Side-chain replacements in a minibinder directed at a Hyphomicrobiales histidine kinase

Target sequence: MDMNTAPIFAPPDNPCELRGDHRPVDLVFLSRQTGGDRALEEEVLRLFAKQAAMLGDDLRTLTDNEQRKRQAHTLKGAARAIGAFGLADHALQIETEPDNPAPVTALLREVGTVRDYIASLLR

Starting binder sequence: MSDEKEELLRKLASAKKRAASSKDPKSKKEIEEIINRYEKVFEKQLKENPDLDDERYSNLAYFIDLLEFAIKLIIN

The target is a histidine kinase from Hyphomicrobiales, possibly a single domain of it. The site is mostly helical, with a nonpolar surface formed by Leu40, Val44, Leu47, Phe48, Met54, Leu55, Ala78 and Ala81. Among and around these lie the polar Gln33, Thr34 and Gln51, the acidic Asp37 and Glu43, and the basic Arg32 and Arg80. The 76-residue binder faces this surface with its second and third helices.

All structures and effects on binding described here are computed with a model, not measured. Each mutant is made from, and compared with, the template, meaning the best design so far and initially the starting sequence.

The first mutant has tyrosine in place of Val41 and threonine in place of Phe63, and its predicted binding is much weaker. In the template, Val41 on the second helix rests against target Thr34, while Phe63 on the third meets target Gln33, Thr34 and Val44. The mutant cannot be placed reliably on the target. Crowding at position 41 and lost packing at position 63 are both plausible causes.

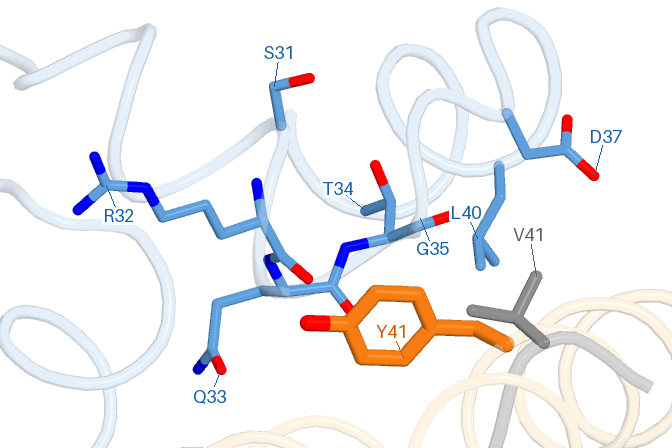
Tyrosine in place of Val41, overlaid on the template's pose near target Thr34 and Gly35, with the old side chain gray, the new one orange and target residues blue. Each close-up shows one of several predicted models, with close polar atoms joined by dashes; only those that persist from model to model count as bonds in the text.

Arginine in place of Leu66, together with histidine in place of Leu73, is predicted to impair binding severely. Both leucines lie on the third helix, the former against target Val44, Ala78 and Ala81 and the latter against target Gln51 and Met54. No dependable complex emerges. Burying a charge among nonpolar side chains is probably costly, although the histidine may also contribute.

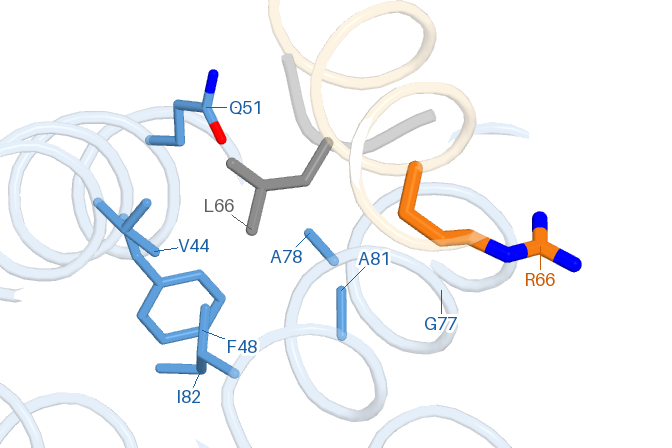
Arginine in place of Leu66, with target Val44, Phe48, Ala78 and Ala81.

With aspartate in place of Asn59, predicted binding is essentially unchanged, and the template stays. Either residue at this third-helix position touches target Phe29 and makes a backbone hydrogen bond to target Gln33. Aspartate adds a salt bridge to target Arg80, and binder Arg56 now meets target Arg32, with no evident net benefit.

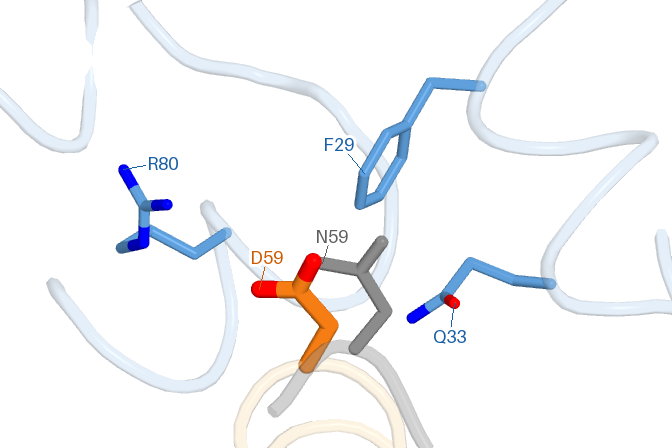
Aspartate in place of Asn59, with target Phe29, Gln33 and Arg80.

A mutant with only glutamine in place of Phe63 is far less likely to bind, by the model. The ring's packing against target Gln33, Thr34 and Val44 gives way to an uncertain arrangement of the two chains. This single replacement suggests that position 63 needs a nonpolar side chain, which would also fit the earlier mutant carrying threonine there.

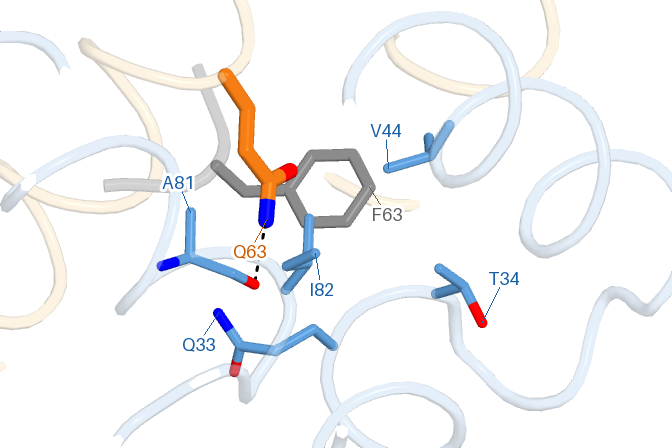
Glutamine in place of Phe63, with target Gln33, Thr34 and Val44.

Combining asparagine in place of Gln45 with glutamine in place of Phe69 gives a mutant that underperforms in silico. Gln45, on the second helix, hydrogen-bonds to the backbone of target Arg32, and Phe69, on the third, lies against target Gln51, Leu55 and Thr74. A shorter amide might not reach, and glutamine offers less nonpolar surface, but the modelled complex is too uncertain to confirm either idea.

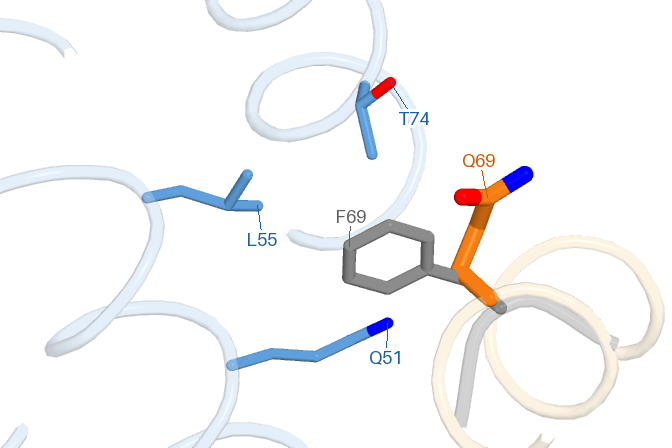
Glutamine in place of Phe69, with target Gln51, Leu55 and Thr74.

Asparagine in place of Arg37 and leucine in place of Val41 together make predicted binding much weaker. From the second helix, Arg37 lies along target Ala39 and Leu40 and forms a salt bridge with target Asp37. Asparagine cannot supply that charge, and leucine may fit less well than valine against target Thr34. The mutant has no well-defined position on the target.

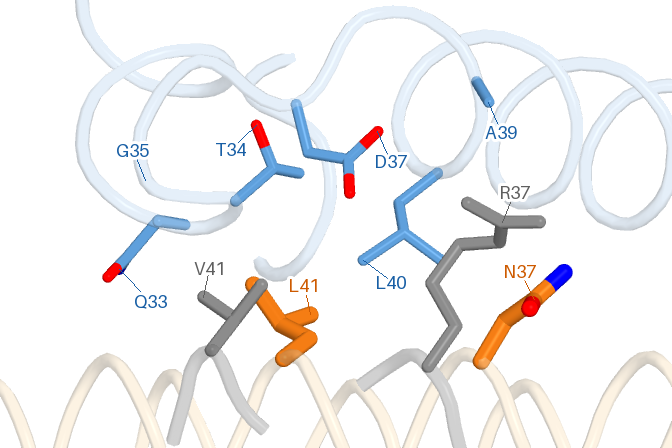
Leucine in place of Val41 and asparagine in place of Arg37, with target Thr34, Asp37 and Leu40.

Phenylalanine in place of Tyr38 performs about as well as the template in silico and is not retained. This second-helix residue now only grazes target Leu40, while binder Leu73 gains contact with target Lys50. The tyrosine hydroxyl therefore appears dispensable.

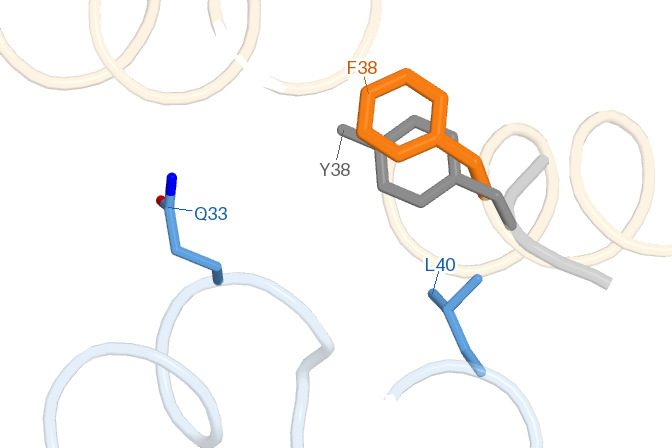
Phenylalanine in place of Tyr38, with target Gln33 and Leu40.

With tryptophan in place of Arg37 and leucine in place of Tyr38, the model finds binding far less likely. Both original residues contact target Leu40, and neither newcomer can form a salt bridge with target Asp37. Lost charge pairing or altered shape could be responsible, but there is no trustworthy structure to distinguish them.

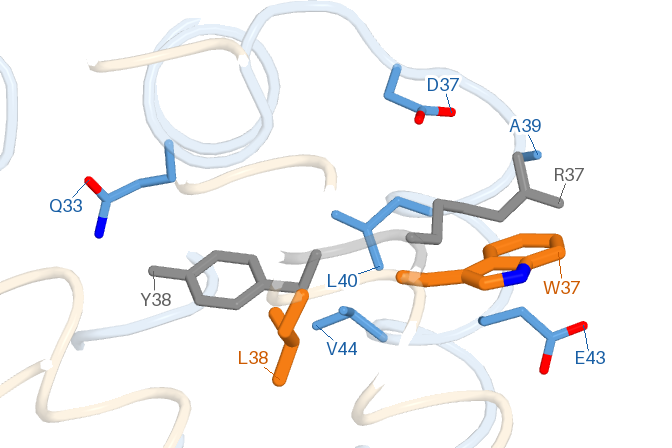
Tryptophan in place of Arg37 and leucine in place of Tyr38, with target Asp37, Leu40 and Glu43.

Glutamate in place of Arg37, paired with valine in place of Ile74, is predicted to impair binding greatly. The chains again lack a reliable arrangement. Since Ile74 on the third helix only brushes target Leu47, a negative charge beside target Asp37 is the likelier cause, though the pair of replacements leaves this unproven.

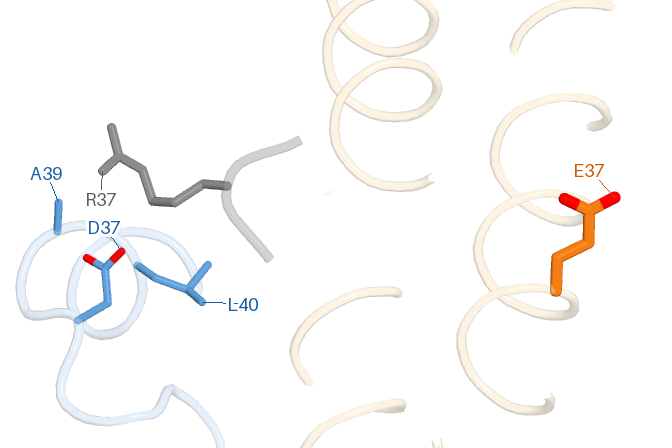
Glutamate in place of Arg37, overlaid on the template's pose, with target Asp37, Ala39 and Leu40.

With methionine in place of Phe63 and tryptophan in place of Leu66, predicted binding is much stronger, and this mutant becomes the template. Tryptophan keeps the leucine's contacts with target Val44, Ala78 and Ala81, extends to target Leu47 and Phe48, and hydrogen-bonds to target Gln51, previously engaged through the leucine's backbone. Methionine retains target Val44 but gives up Gln33 and Thr34, while binder Ile74 settles against target Leu47. The large indole plausibly fills the nonpolar surface better, with flexible methionine making room, but the gain can be assigned only to the pair.

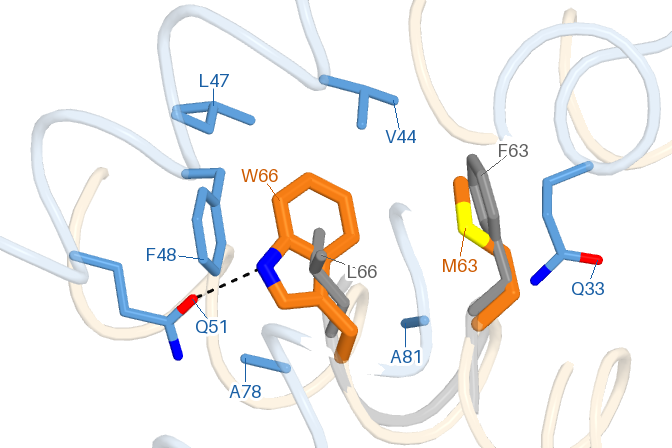
Tryptophan in place of Leu66 and methionine in place of Phe63, with target Val44, Leu47, Phe48 and Gln51.

Tyrosine in place of Glu30 is predicted to improve binding and is carried forward. The glutamate, on the second helix, holds a negative charge close to target Glu43. Tyrosine instead hydrogen-bonds to that residue and lies against both it and target Leu47. The benefit probably comes from exchanging a repulsion for a compatible contact.

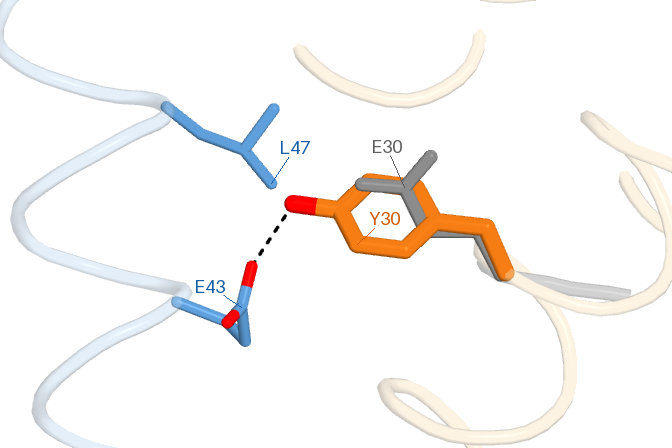
Tyrosine in place of Glu30, with target Glu43 and Leu47.

Arginine in place of Leu73 underperforms in silico by a wide margin. It keeps contact with target Met54 and forms a salt bridge with target Asp58, but no longer rests on target Gln51. Although some packing is gained elsewhere, binder Tyr62 loses target Arg80 and Ala81. The new ion pair may come at the cost of how the third helix sits.

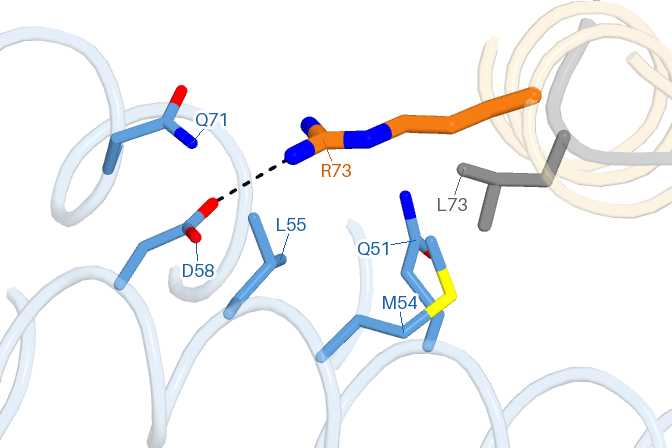
Arginine in place of Leu73, with target Gln51, Met54 and Asp58.

Valine in place of Leu60 makes predicted binding weaker. The leucine has no persistent target contact, and valine scarcely reaches target Gln33, so direct contacts do not explain the result. Among other shifts, binder Tyr30, Val41 and Met63 lose target Leu47, Gly35 and Val44, respectively. Valine is less suited to helices than leucine and may disturb the third helix, where it sits.

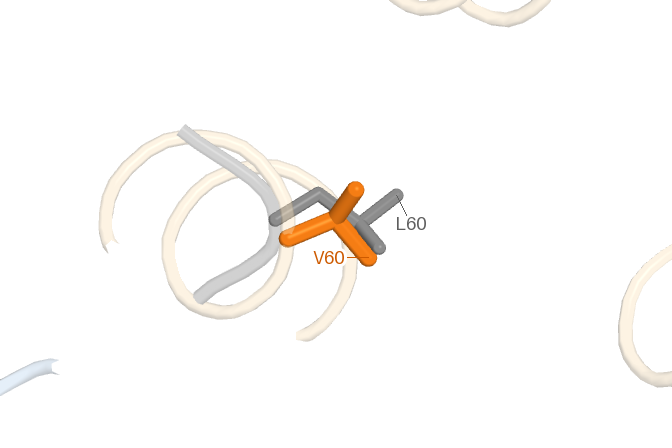
Valine in place of Leu60, with no target residue near enough to be drawn.

A mutant bearing histidine in place of Arg37 and tyrosine in place of Met63 is much less likely to bind, by the model, and its placement is uncertain. Histidine, shorter and mostly neutral, would probably lose the salt bridge to target Asp37. Tyrosine brings bulk and a hydroxyl to where methionine meets target Val44. Either could account for the decline.

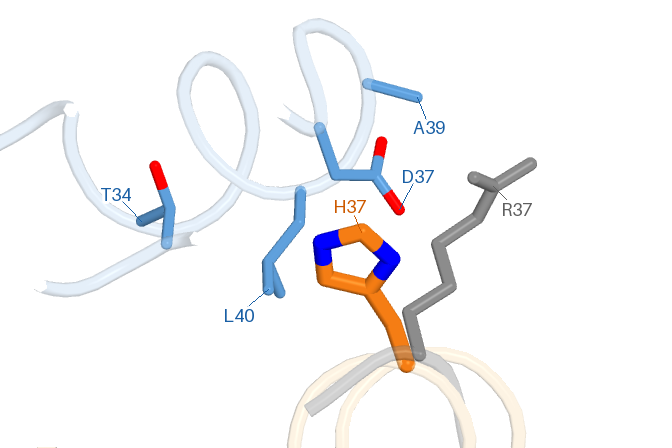
Histidine in place of Arg37, overlaid on the template's pose, with target Asp37, Ala39 and Leu40.

Glutamine in place of Tyr62 is predicted to impair binding sharply. In the template, this third-helix ring spans target Gly77, Arg80 and Ala81, of which glutamine keeps only Ala81. A new contact between binder Trp66 and target Ile82 does not compensate. Glycine and alanine leave a shallow surface on a helix, which a broad ring seems well shaped to cover.

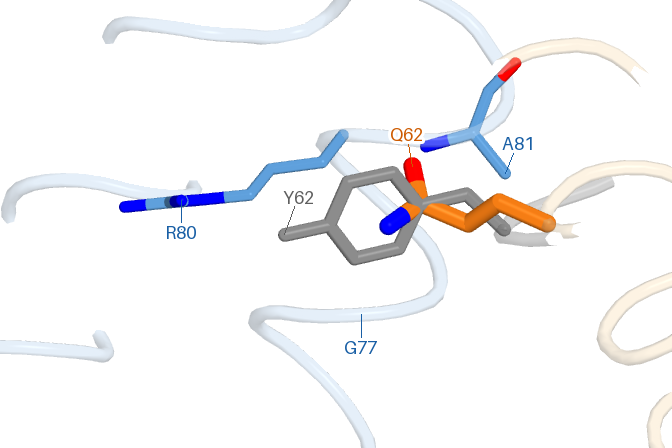
Glutamine in place of Tyr62, with target Gly77, Arg80 and Ala81.

Aspartate in place of Asn59, now made in the current template, leaves predicted binding about the same and is not adopted. The contacts with target Phe29 and Gln33 persist, no salt bridge appears this time, and binder Tyr30 loses target Leu47. The tolerance may reflect a hydrogen bond made by the backbone, which both residues share.

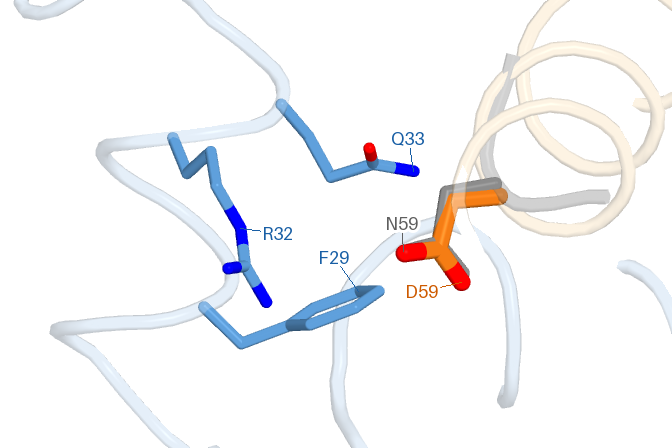
Aspartate in place of Asn59, with target Phe29, Arg32 and Gln33.

With isoleucine in place of Tyr62, predicted binding is far weaker. Like glutamine, isoleucine keeps target Ala81 but loses Gly77 and Arg80. Binder Trp66 again gains target Ile82, and binder Val41 parts from target Gly35. Since polar and nonpolar substitutes fare alike, the reach and flat shape of tyrosine seem to matter more than hydrophobicity alone.

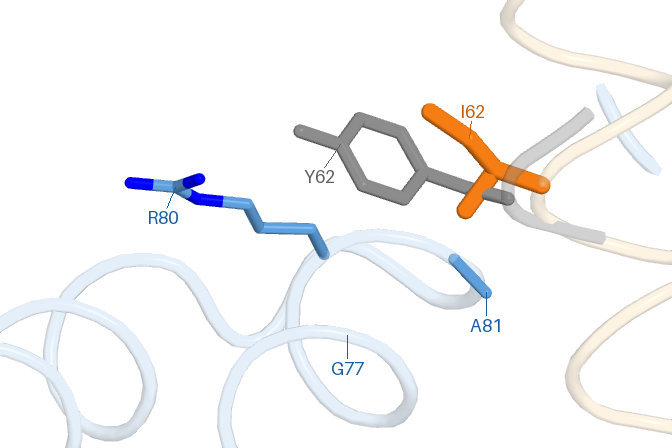
Isoleucine in place of Tyr62, with target Gly77, Arg80 and Ala81.

Serine in place of Ala70 outperforms the template in silico and is kept. In the template this third-helix alanine makes only glancing contact with target Leu47, whereas serine hydrogen-bonds to target Gln51. Adding a polar partner with little extra bulk plausibly explains the gain, which comes even though binder Tyr30 loses contact with target Leu47.

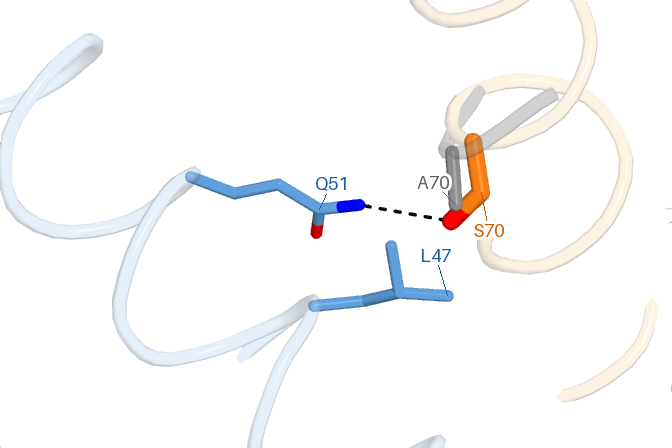
Serine in place of Ala70, with target Leu47 and Gln51.

This mutant is the best design overall. It carries Tyr30, Met63, Trp66 and Ser70, its interface is modelled with confidence, and its predicted binding is much stronger than that of the starting design.

Final binder sequence: MSDEKEELLRKLASAKKRAASSKDPKSKKYIEEIINRYEKVFEKQLKENPDLDDERYSNLAYMIDWLEFSIKLIIN

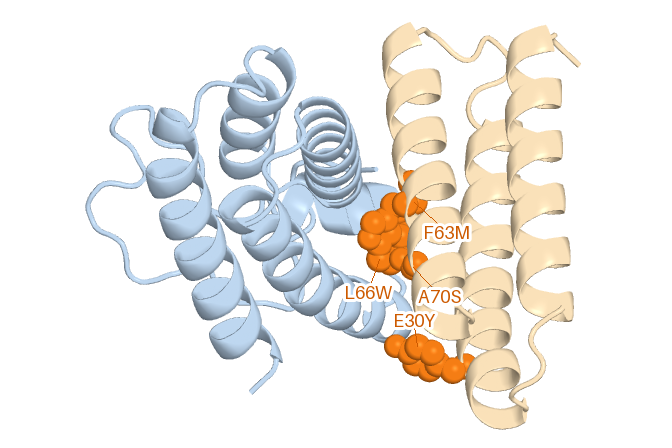
The whole final complex, with the target pale blue, the binder pale orange and the side chains that differ from the start as orange spheres.

The predictions favor a binder whose third helix covers the target's nonpolar surface while offering hydrogen bonds to target Gln51. Binder Trp66 and Met63, supported as a pair, occupy the region around target Val44, and the small, polar Ser70 joins Trp66 at target Gln51. Position 62 favors tyrosine across target Gly77, Arg80 and Ala81, and position 73 favors leucine over arginine. On the second helix, the favored residues complement the target's acids, with Tyr30 at target Glu43 and Arg37 at target Asp37. Retaining binder Arg37, Val41, Gln45 and Phe69 seems prudent, although each is tested only alongside another replacement.

The model disfavors glutamine at binder position 63, glutamine or isoleucine at 62, a negative charge at 30, and valine at 60, despite that position's marginal contact with the target. Phenylalanine at 38 and aspartate at 59 are tolerated without benefit. Added salt bridges do not in themselves improve predicted binding here, and new polar contacts appear most useful when the packing of the third helix is preserved.